# Notebook: a nanobody on region 4 of a *Clostridium* sigma factor

## The chemical problem

The target is the RNA polymerase sigma factor 70 region 4 type 2 domain-containing protein from *Clostridium* sp. Sigma factors guide bacterial RNA polymerase to promoters.

Target sequence: MSPEEIAEYKEVKHNIKEYIKTLEETDKQILILRYSENLTFTDIAEILGLTESTAKRRYYKTRENYKDFAKK

The site is mostly helical, and its chemistry is mixed. Ile16, Ile20, Ile32, Leu33 and Ile47 offer greasy surface, while Lys17, Lys21 and Lys28 bring positive charge and Glu18, Glu37 and Glu46 bring negative charge. A binder has to answer all of this across one continuous surface.

The binder is a nanobody, numbered sequentially along the chain shown.

Starting binder sequence: QVQLQESGGGLVQAGDSLRLSCTTSGSTFRSYLMGWFRQAPGEEREFGASISSDGRTNYADSVKGRFTISRDNAKNTVYLQMNSLKAEDTAVYYCAAFNFKVGDDGIGYGYWGQGTQVTVSS

In silico complex, binder last:
Amino acid sequence: MSPEEIAEYKEVKHNIKEYIKTLEETDKQILILRYSENLTFTDIAEILGLTESTAKRRYYKTRENYKDFAKK
Amino acid sequence: QVQLQESGGGLVQAGDSLRLSCTTSGSTFRSYLMGWFRQAPGEEREFGASISSDGRTNYADSVKGRFTISRDNAKNTVYLQMNSLKAEDTAVYYCAAFNFKVGDDGIGYGYWGQGTQVTVSS
């Protein structure tokens, strides 16, 4: 791996961790349950006391906001 | 690494009560969201109840009013008190622990127990 590739890898890993730290607790929990545990939005909503539509909407907004965060 | 051990399952009659326990081996139990899920034969696993680290609870409609989830942080244990049991409650009950901490050692993750059988005969 070239020095440039190593630096890019470290930057991506750092950006993901820093982004997650900026999230409200509910959004962090939705992201983790969906991505790490492969739970359905129905499950996530029930676990967290949300509606399914709220869990979906907040998840996709969180993903959209990462695109802007990662451009920085 | 976290290990979960469920106990308290068994065979009971409709209308009876039963209390399940789930003890964790992890060092940060206090920070976990704990949950109980269940799976009947031939069905997908479904949510039953959850309790957050600060004590907020949520229940599936099918168990609301009959089941109570609680936690004892000193004993690293979560409980499910099941009252007015019905034949439809027959399932394997699974304990789950969800860690939402983000730190130097990674991003949060979940742990699942092996399950305990609850059988309700009518």
């Amino acid at each position: 791996m070239s020095p440039e590739e190593i630096a890019e890898y470290k930057e991506v890993k750092h950006n993901i961790k820093e982004y997650i730290k900026t999230l409200e607790e509910t959004d962090k929990q939705i992201l983790i349950l969906r991505y790490s545990e492969n739970l359905t939005f129905t499950d996530i909503a029930e676990i967290l006391g949300l509606t399914e539509s709220t869990a979906k909407r907040r998840y996709y907004k969180t993903r959209e906001n990462y695109k802007d965060f990662a451009k920085k | 690494q976290v290990q979960l051990q469920e106990s308290g399952g068994g065979l009971v009659q409709a209308g009876d009560s039963l209390r399940l326990s789930c003890t964790t081996s992890g060092s940060t139990f206090r920070s976990y969201l704990m949950g109980w899920f269940r799976q009947a034969p031939g069905e997908e696993r479904e949510f039953g109840a959850s309790i957050s680290s600060d004590g907020r609870t949520n229940y599936a409609d099918s168990v609301k009013g009959r089941f109570t989830i609680s936690r004892d942080n000193a004993k690293n244990t979560v409980y499910l008190q099941m009252n007015s049991l019905k034949a439809e409650d027959t399932a394997v009950y699974y304990c789950a622990a969800f860690n939402f901490k983000v730190g130097d050692d990674g991003i949060g993750y979940g742990y699942w127990g092996q399950g305990t059988q609850v059988t309700v005969s009518s």

At the start, its CDR1, CDR2 and framework meet the target around Ile47, and the long CDR3 runs along the helices. Every structure and every outcome below is a model's computed view of the interface, not a laboratory measurement.

## CDR3 along the lysine-bearing helix

The first variant carries two changes in CDR3, Asn99 to Asp and Gly103 to Asp. In the starting design, Asn99 makes only slight contact with target Ile32, and Gly103 gives a backbone hydrogen bond to target Lys17. Relative to the starting design, the pair makes the nanobody a better predicted binder of the target, so both changes are carried forward into the template. Asp99 and Asp103 keep the contacts of the residues they replace. Nearby, binder Phe98 now reaches Ile47 but leaves Glu37, Val102 also packs against Lys21, and Gly110 loses its backbone hydrogen bond to Glu37. Added negative charge near the target's lysines plausibly helps, though the pair does not show which change matters.

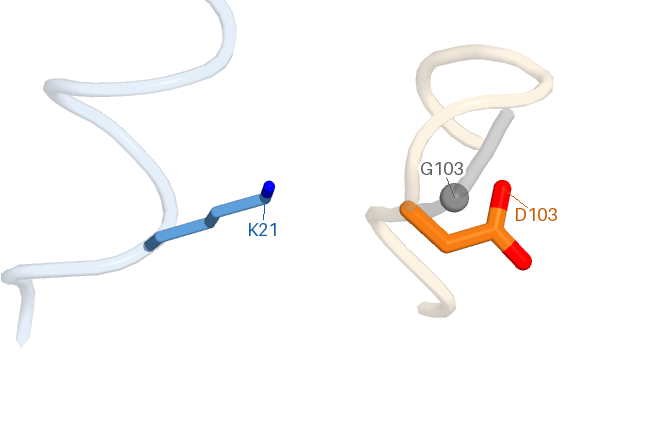
Close-up of Gly103 to Asp near target Lys21, with the old side chain in gray, the new one in orange and the target in blue. Dashes in these pictures mark polar contacts in a single prediction; only those that persist from model to model count as bonds in the text.

The next variant joins Leu33 to Ile in CDR1 with Val102 to Asp in CDR3. Leu33 packs against target Ile47, while Val102 lies against Lys17, Ile20 and Lys21. The double change is predicted to render the binder far less sticky toward the target, and the template stays as it was. The model no longer settles on a trustworthy placement, so there are no new contacts to read. A likely contributor is the loss of a nonpolar side chain beside Ile20, but Leu33 changed too.

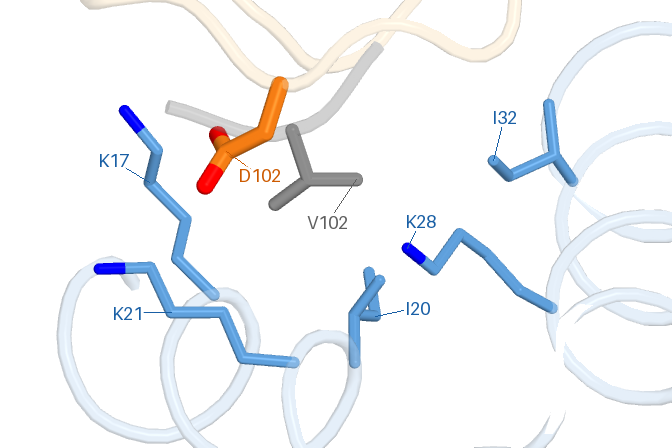
Close-up of Val102 to Asp, with target Lys17, Ile20, Lys21, Lys28 and Ile32.

Position 103 returns alone, as Asp103 to Tyr. Asp103 gives a backbone hydrogen bond to Lys17. Following this change, the binder is expected to bind the target about as tightly as the template, which is kept. Tyr103 only grazes Lys17, without the hydrogen bond, and Ile107 lets go of Lys17. In exchange, Phe98 packs against Glu37 again and Gly110 recovers its backbone hydrogen bond there. These gains and losses may roughly cancel.

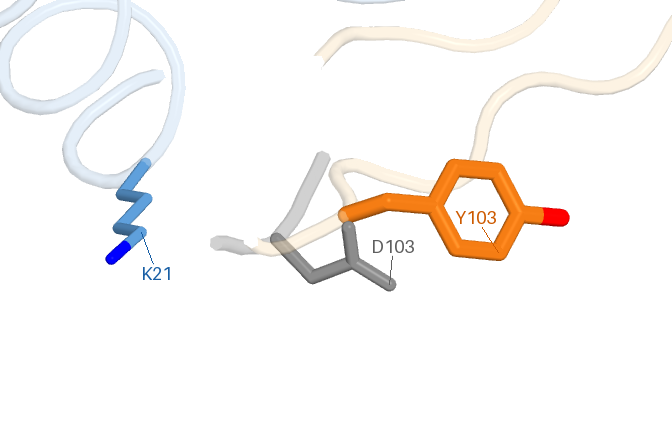
Close-up of Asp103 to Tyr near target Lys21.

Two aromatic residues change together in the following variant, Phe100 to Trp and Tyr109 to His. Phe100 packs against Gln29, Ile32 and Leu33, and Tyr109 lightly touches Ile32, Ser36 and Glu37. Next to the template, this variant is predicted to bind the target about equally well, and it is not carried forward. Trp100 and His109 meet the same target residues as before, and Gly110 regains its backbone hydrogen bond to Glu37. Trp probably serves at position 100 because it is also a large aromatic.

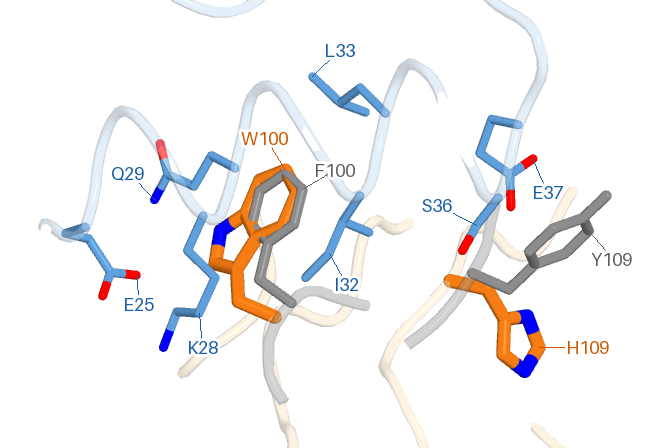
Close-up of Phe100 to Trp and Tyr109 to His, with target Gln29, Ile32, Leu33, Ser36 and Glu37 among the residues drawn.

Asp103 to Tyr then appears again, now beside Arg56 to Val in CDR2. Arg56 has no steady contact with the target, and Asp103 still gives its backbone hydrogen bond to Lys17. Relative to the template, the pair makes a roughly equivalent binder by prediction, and the template stands. Val56 also finds no steady contact. Tyr103 again only brushes Lys17, and Ile107 loses its packing on Lys17 and Ile32. The contacts do not explain why that loss carries no visible cost.

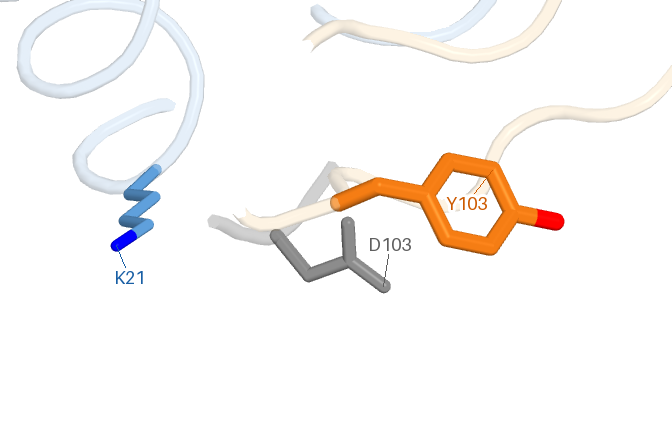
Close-up of Asp103 to Tyr, in the variant that also carries Arg56 to Val, near target Lys21.

## CDR2 at Ile47

Attention moves to CDR2 with a single change, Ser50 to Thr. The Ser50 side chain hydrogen-bonds to the backbone of target Ile47 and also packs against that residue. The change is predicted to render the binder less sticky toward the target, and Ser50 stays in the template. Thr50 still packs against Ile47, but the hydrogen bond is gone, while Val102 picks up Lys28. Losing that polar contact is the likeliest reason, since Thr has a hydroxyl group but adds bulk beside it.

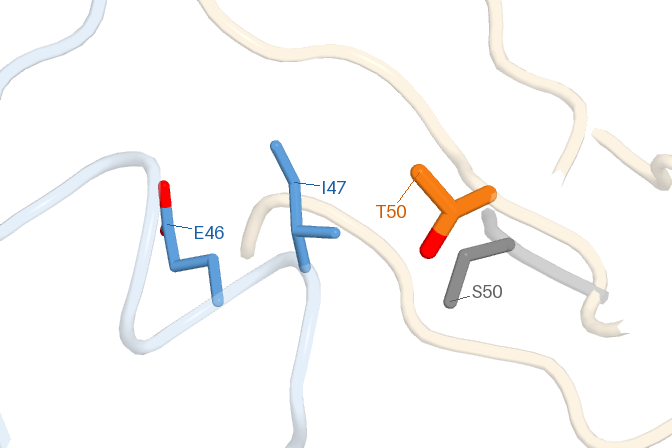
Close-up of Ser50 to Thr, with target Glu46 and Ile47.

## CDR3 from Lys17 to Glu37

Position 103 is tested once more, as Asp103 to Gln. The template residue holds Lys17 through a backbone hydrogen bond. Following this change, the binder is predicted to bind the target less tightly, and Asp103 is retained. Gln103 keeps the hydrogen bond, Phe98 adds Glu37, and Gly110 regains its backbone hydrogen bond to Glu37, so the listed contacts do not explain the drop. Gln does give up the negative charge near the lysines without supplying the aromatic ring that Tyr brings, which may matter.

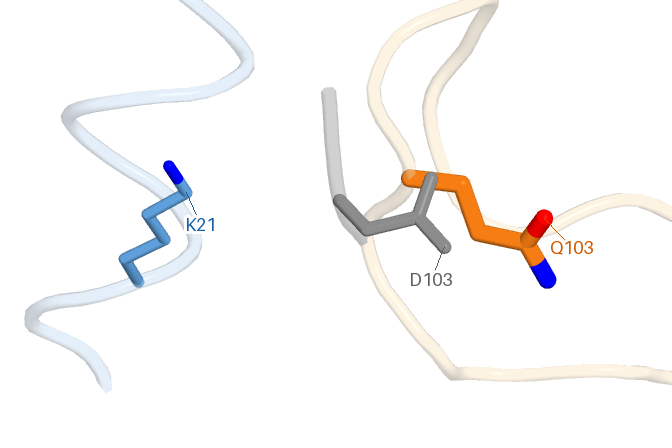
Close-up of Asp103 to Gln near target Lys21.

The next variant combines Asp99 to Trp with Asp103 to Asn. Asp99 slightly touches Ile32, and Asp103 gives its backbone hydrogen bond to Lys17. Next to the template, the variant is predicted to bind the target far worse, and neither change is kept. The whole binder shifts on the target. Trp99 still only grazes Ile32, while Asn103 now lies lightly against Tyr9 and Lys13. Binder Leu33 gains target Leu33, and Asn58 gains a hydrogen bond to the backbone of Leu48. Phe98 loses Ile47, and Phe100 trades Gln29 and Leu33 for Ile20. Both changes remove negative charge near a lysine-bearing surface, a possible factor, but their effects cannot be separated.

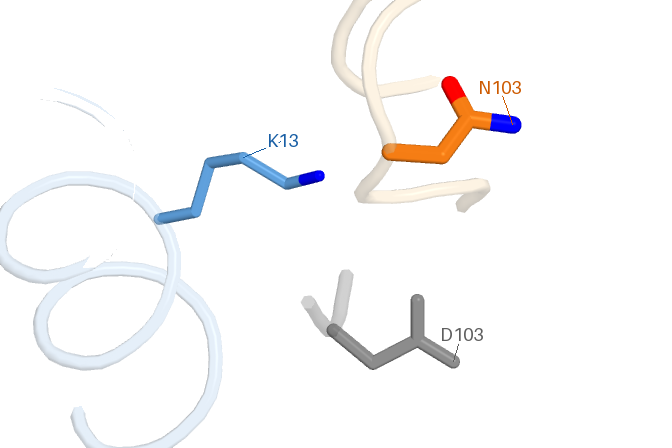
Close-up of Asp103 to Asn near target Lys13, with the old binder laid onto the new pose.

Phe100 to His comes alone. Phe100 packs against Gln29, Ile32 and Leu33. Relative to the template, this change makes a far poorer predicted binder of the target, and Phe100 stays. The model gives no dependable placement, so no replacement contacts can be named. His is smaller and more polar than Phe, a plausible mismatch beside Ile32 and Leu33.

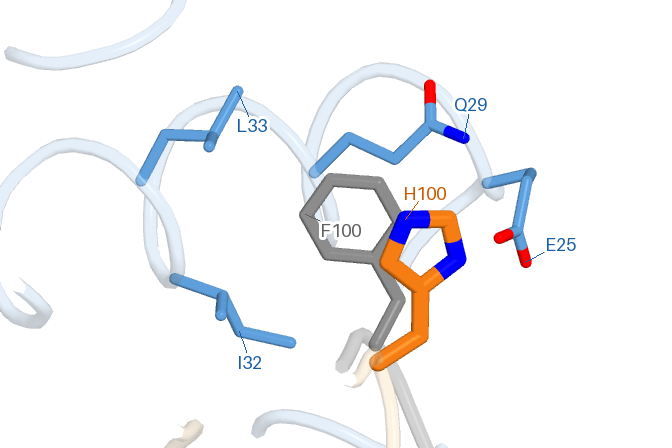
Close-up of Phe100 to His, with target Glu25, Gln29, Ile32 and Leu33.

Farther along the loop, Asp104 to Glu is paired with Ile107 to Pro. Asp104 gives a backbone hydrogen bond to Lys17 and forms a salt bridge with Lys21, while Ile107 packs against Lys17, Ile20 and Ile32. Together the changes are predicted to render the binder less sticky toward the target, and the template is unchanged. Glu104 keeps the hydrogen bond but not the salt bridge, and Pro107 keeps the two isoleucines but not Lys17. The lost charge pairing may contribute, although the pair leaves its share unknown.

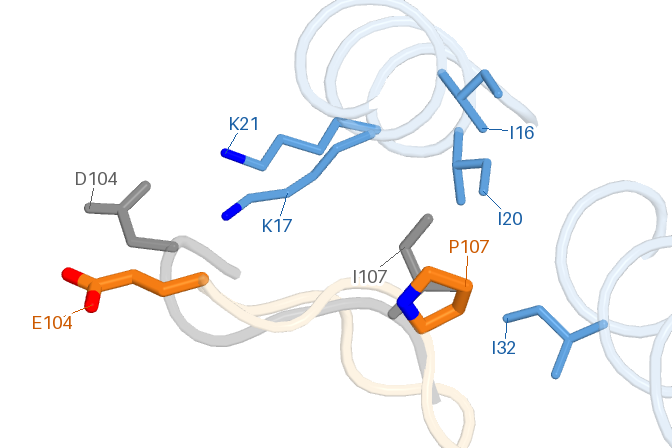
Close-up of Ile107 to Pro and Asp104 to Glu, with target Ile16, Lys17, Ile20, Lys21 and Ile32.

Position 109 now changes alone, Tyr109 to Arg. Tyr109 has light contact with Ile32, Ser36 and Glu37. Following this change, the binder is predicted to bind the target more tightly, and Arg109 joins the template. Arg109 touches Ile32 and Glu37 but no longer Ser36. Phe98 adds Glu37 and Val102 adds Lys28, although Asp104 now sits near Glu18, a like charge. A positive side chain near Glu37 is a reasonable explanation.

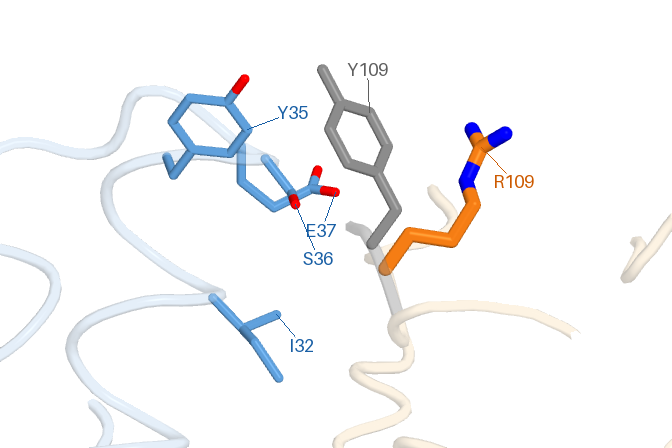
Close-up of Tyr109 to Arg, with target Ile32, Tyr35, Ser36 and Glu37.

Two residues near Glu37 change next, Phe98 to Arg and Gly110 to Leu. Phe98 packs against Leu33, Glu37 and Leu39, and Gly110 gives a backbone hydrogen bond to Glu37. Next to the template, this variant is predicted to bind the target far worse, and both original residues remain. No reliable placement survives at either position. Putting a charged side chain where an aromatic one met Leu33 and Leu39 is a likely problem, but the Leu110 change may share the blame.

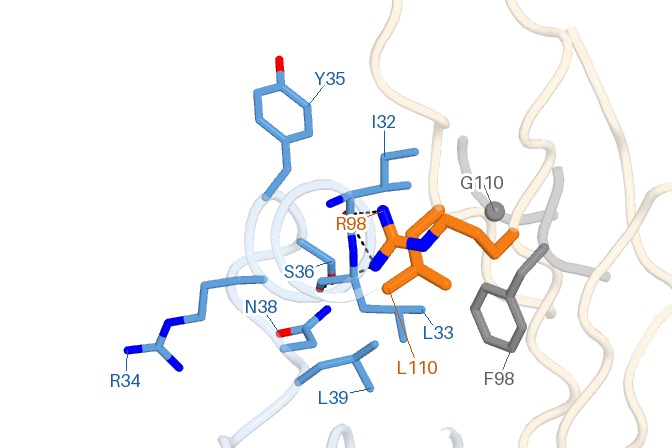
Close-up of Phe98 to Arg and Gly110 to Leu, with target Leu33, Ser36 and Leu39 among the residues drawn.

## CDR2 and CDR3 together

One variant spans both loops, with Asn58 to Gly in CDR2 and Phe100 to Leu in CDR3. The Asn58 side chain hydrogen-bonds to the backbone of Ile47, and Phe100 packs against Gln29, Ile32 and Leu33. Relative to the template, the pair makes a far poorer predicted binder, and it is dropped. Gly58 only brushes Glu46, while Leu100 meets the same three residues as Phe100. Gly108 gains a backbone hydrogen bond to Ser36, but Phe37 loses Ile47, Val102 loses Lys21 and Ile107 loses Lys17. Gly has no side chain with which to replace Asn58's hydrogen bond, a probable part of the cost.

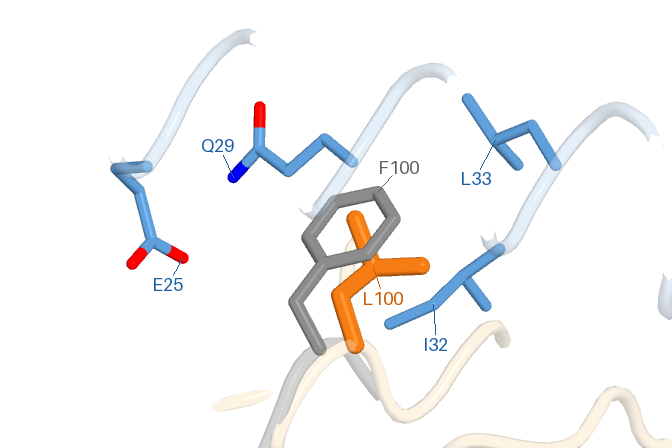
Close-up of Phe100 to Leu, with target Glu25, Gln29, Ile32 and Leu33.

Phe100 to Val is then combined with Ile107 to Phe. Phe100 still covers Gln29, Ile32 and Leu33, and Ile107 covers Lys17, Ile20 and Ile32. The double change is predicted to render the binder far less sticky toward the target, and the template holds. Val100 loses Leu33, and Phe107 loses Lys17. Val102 leaves Lys28, and Asp104 loses its backbone hydrogen bond to Lys17 while moving away from Glu18. Binder Leu33 gains target Leu33. Val's smaller size probably leaves the surface under position 100 less well covered, though Phe107 may also contribute.

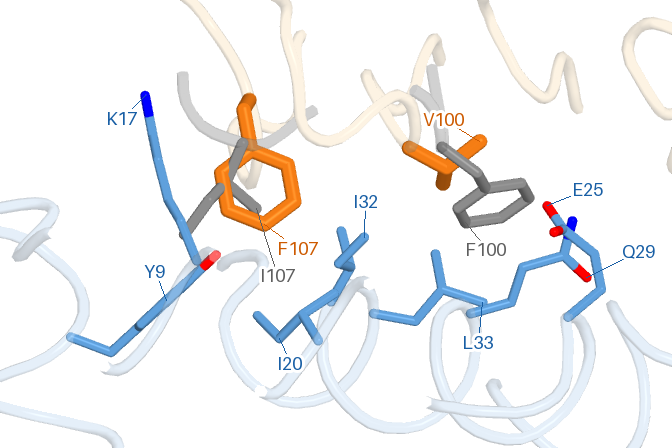
Close-up of Phe100 to Val and Ile107 to Phe, with target Lys17, Ile20, Gln29, Ile32 and Leu33 among the residues drawn.

## CDR1 and the CDR3 flank

In CDR1, Arg30 to Ser is a single change at a residue with no steady target contact. Following it, the binder is expected to bind the target about as tightly as the template, which keeps Arg30. Ser30 makes no steady contact either, and Gly108 gains a backbone hydrogen bond to Ser36. A position this far from the target probably has little influence.

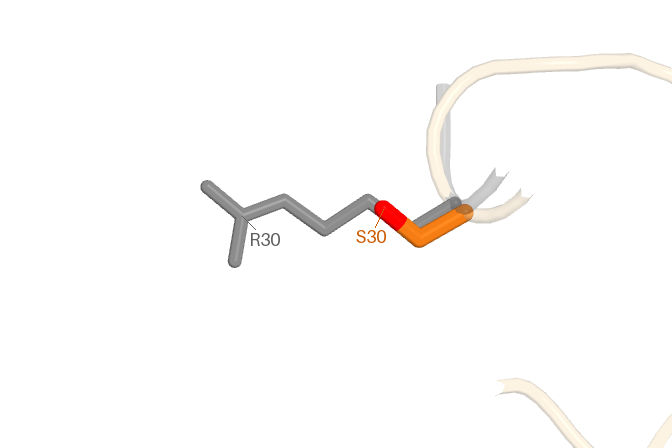
Close-up of Arg30 to Ser, where no target residue is close enough to be drawn.

Val102 to Lys is paired with Arg109 to Trp. Val102 packs against Ile20, Lys21 and Lys28, and Arg109 lightly touches Ile32 and Glu37. Next to the template, the variant is predicted to bind the target far worse, and neither change is carried forward. The model offers no confident placement for the new residues. Lys102 would swap a nonpolar side chain for a positive one beside two lysines, a likely source of repulsion, but the Trp109 change clouds the assignment.

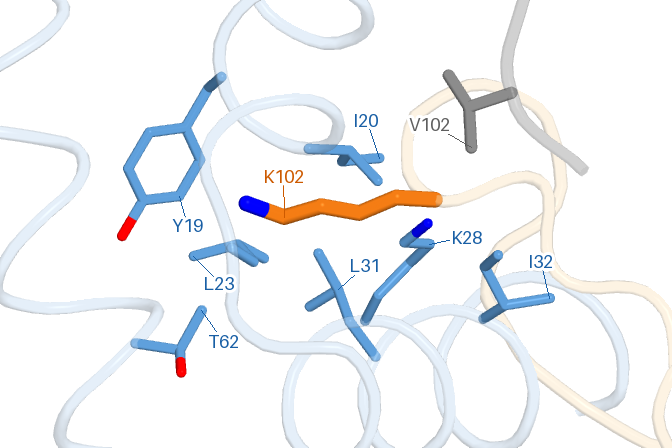
Close-up of Val102 to Lys, laid onto the earlier design's pose, with target Ile20, Leu23, Lys28 and Ile32 among the residues drawn.

## The final design

The overall best is the template carrying Asn99 to Asp, Gly103 to Asp and Tyr109 to Arg. It is predicted to bind far better than the starting design, with moderate confidence in the modelled interface.

Final binder sequence: QVQLQESGGGLVQAGDSLRLSCTTSGSTFRSYLMGWFRQAPGEEREFGASISSDGRTNYADSVKGRFTISRDNAKNTVYLQMNSLKAEDTAVYYCAAFDFKVDDDGIGRGYWGQGTQVTVSS

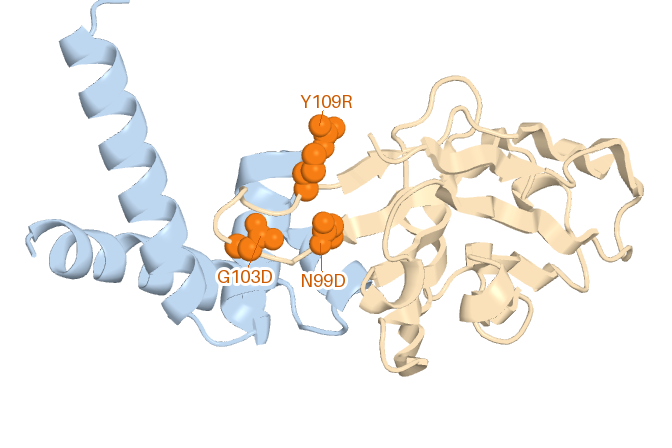
The whole final complex, with the target in pale blue, the binder in pale orange and the side chains that differ from the start as orange spheres.

## What this target wants from a binder

The predictions favor a large aromatic residue at position 100, over Gln29, Ile32 and Leu33. Phe serves, and Trp holds level alongside His109. His alone is far worse, while Leu and Val fail in paired variants that leave their own shares uncertain. Phe98, over Leu33 and Leu39, also looks worth keeping, though its replacement by Arg was tested only together with a change at Gly110.

At position 102, a small nonpolar side chain suits Ile20 and the neighboring lysines. Both Asp and Lys accompany large predicted losses there, each with a second change. Near Lys17 and Lys21, the predictions favor Asp103, with Tyr about as good and Gln worse. Asp104 is best left alone, as is Ile107, since changes at these positions fared poorly, though only in pairs. Near Glu37, Arg109 is favored over Tyr.

In CDR2, Ser50 should keep its side-chain hydrogen bond to the backbone of Ile47, and Asn58 probably should too. Arg30 and Arg56 lie outside the steady contacts, and changing them appears to matter little. Above all, the predictions advise against putting charged or polar side chains where CDR3 meets the greasy surface, and favor placing charge where an opposite charge on the target can answer it.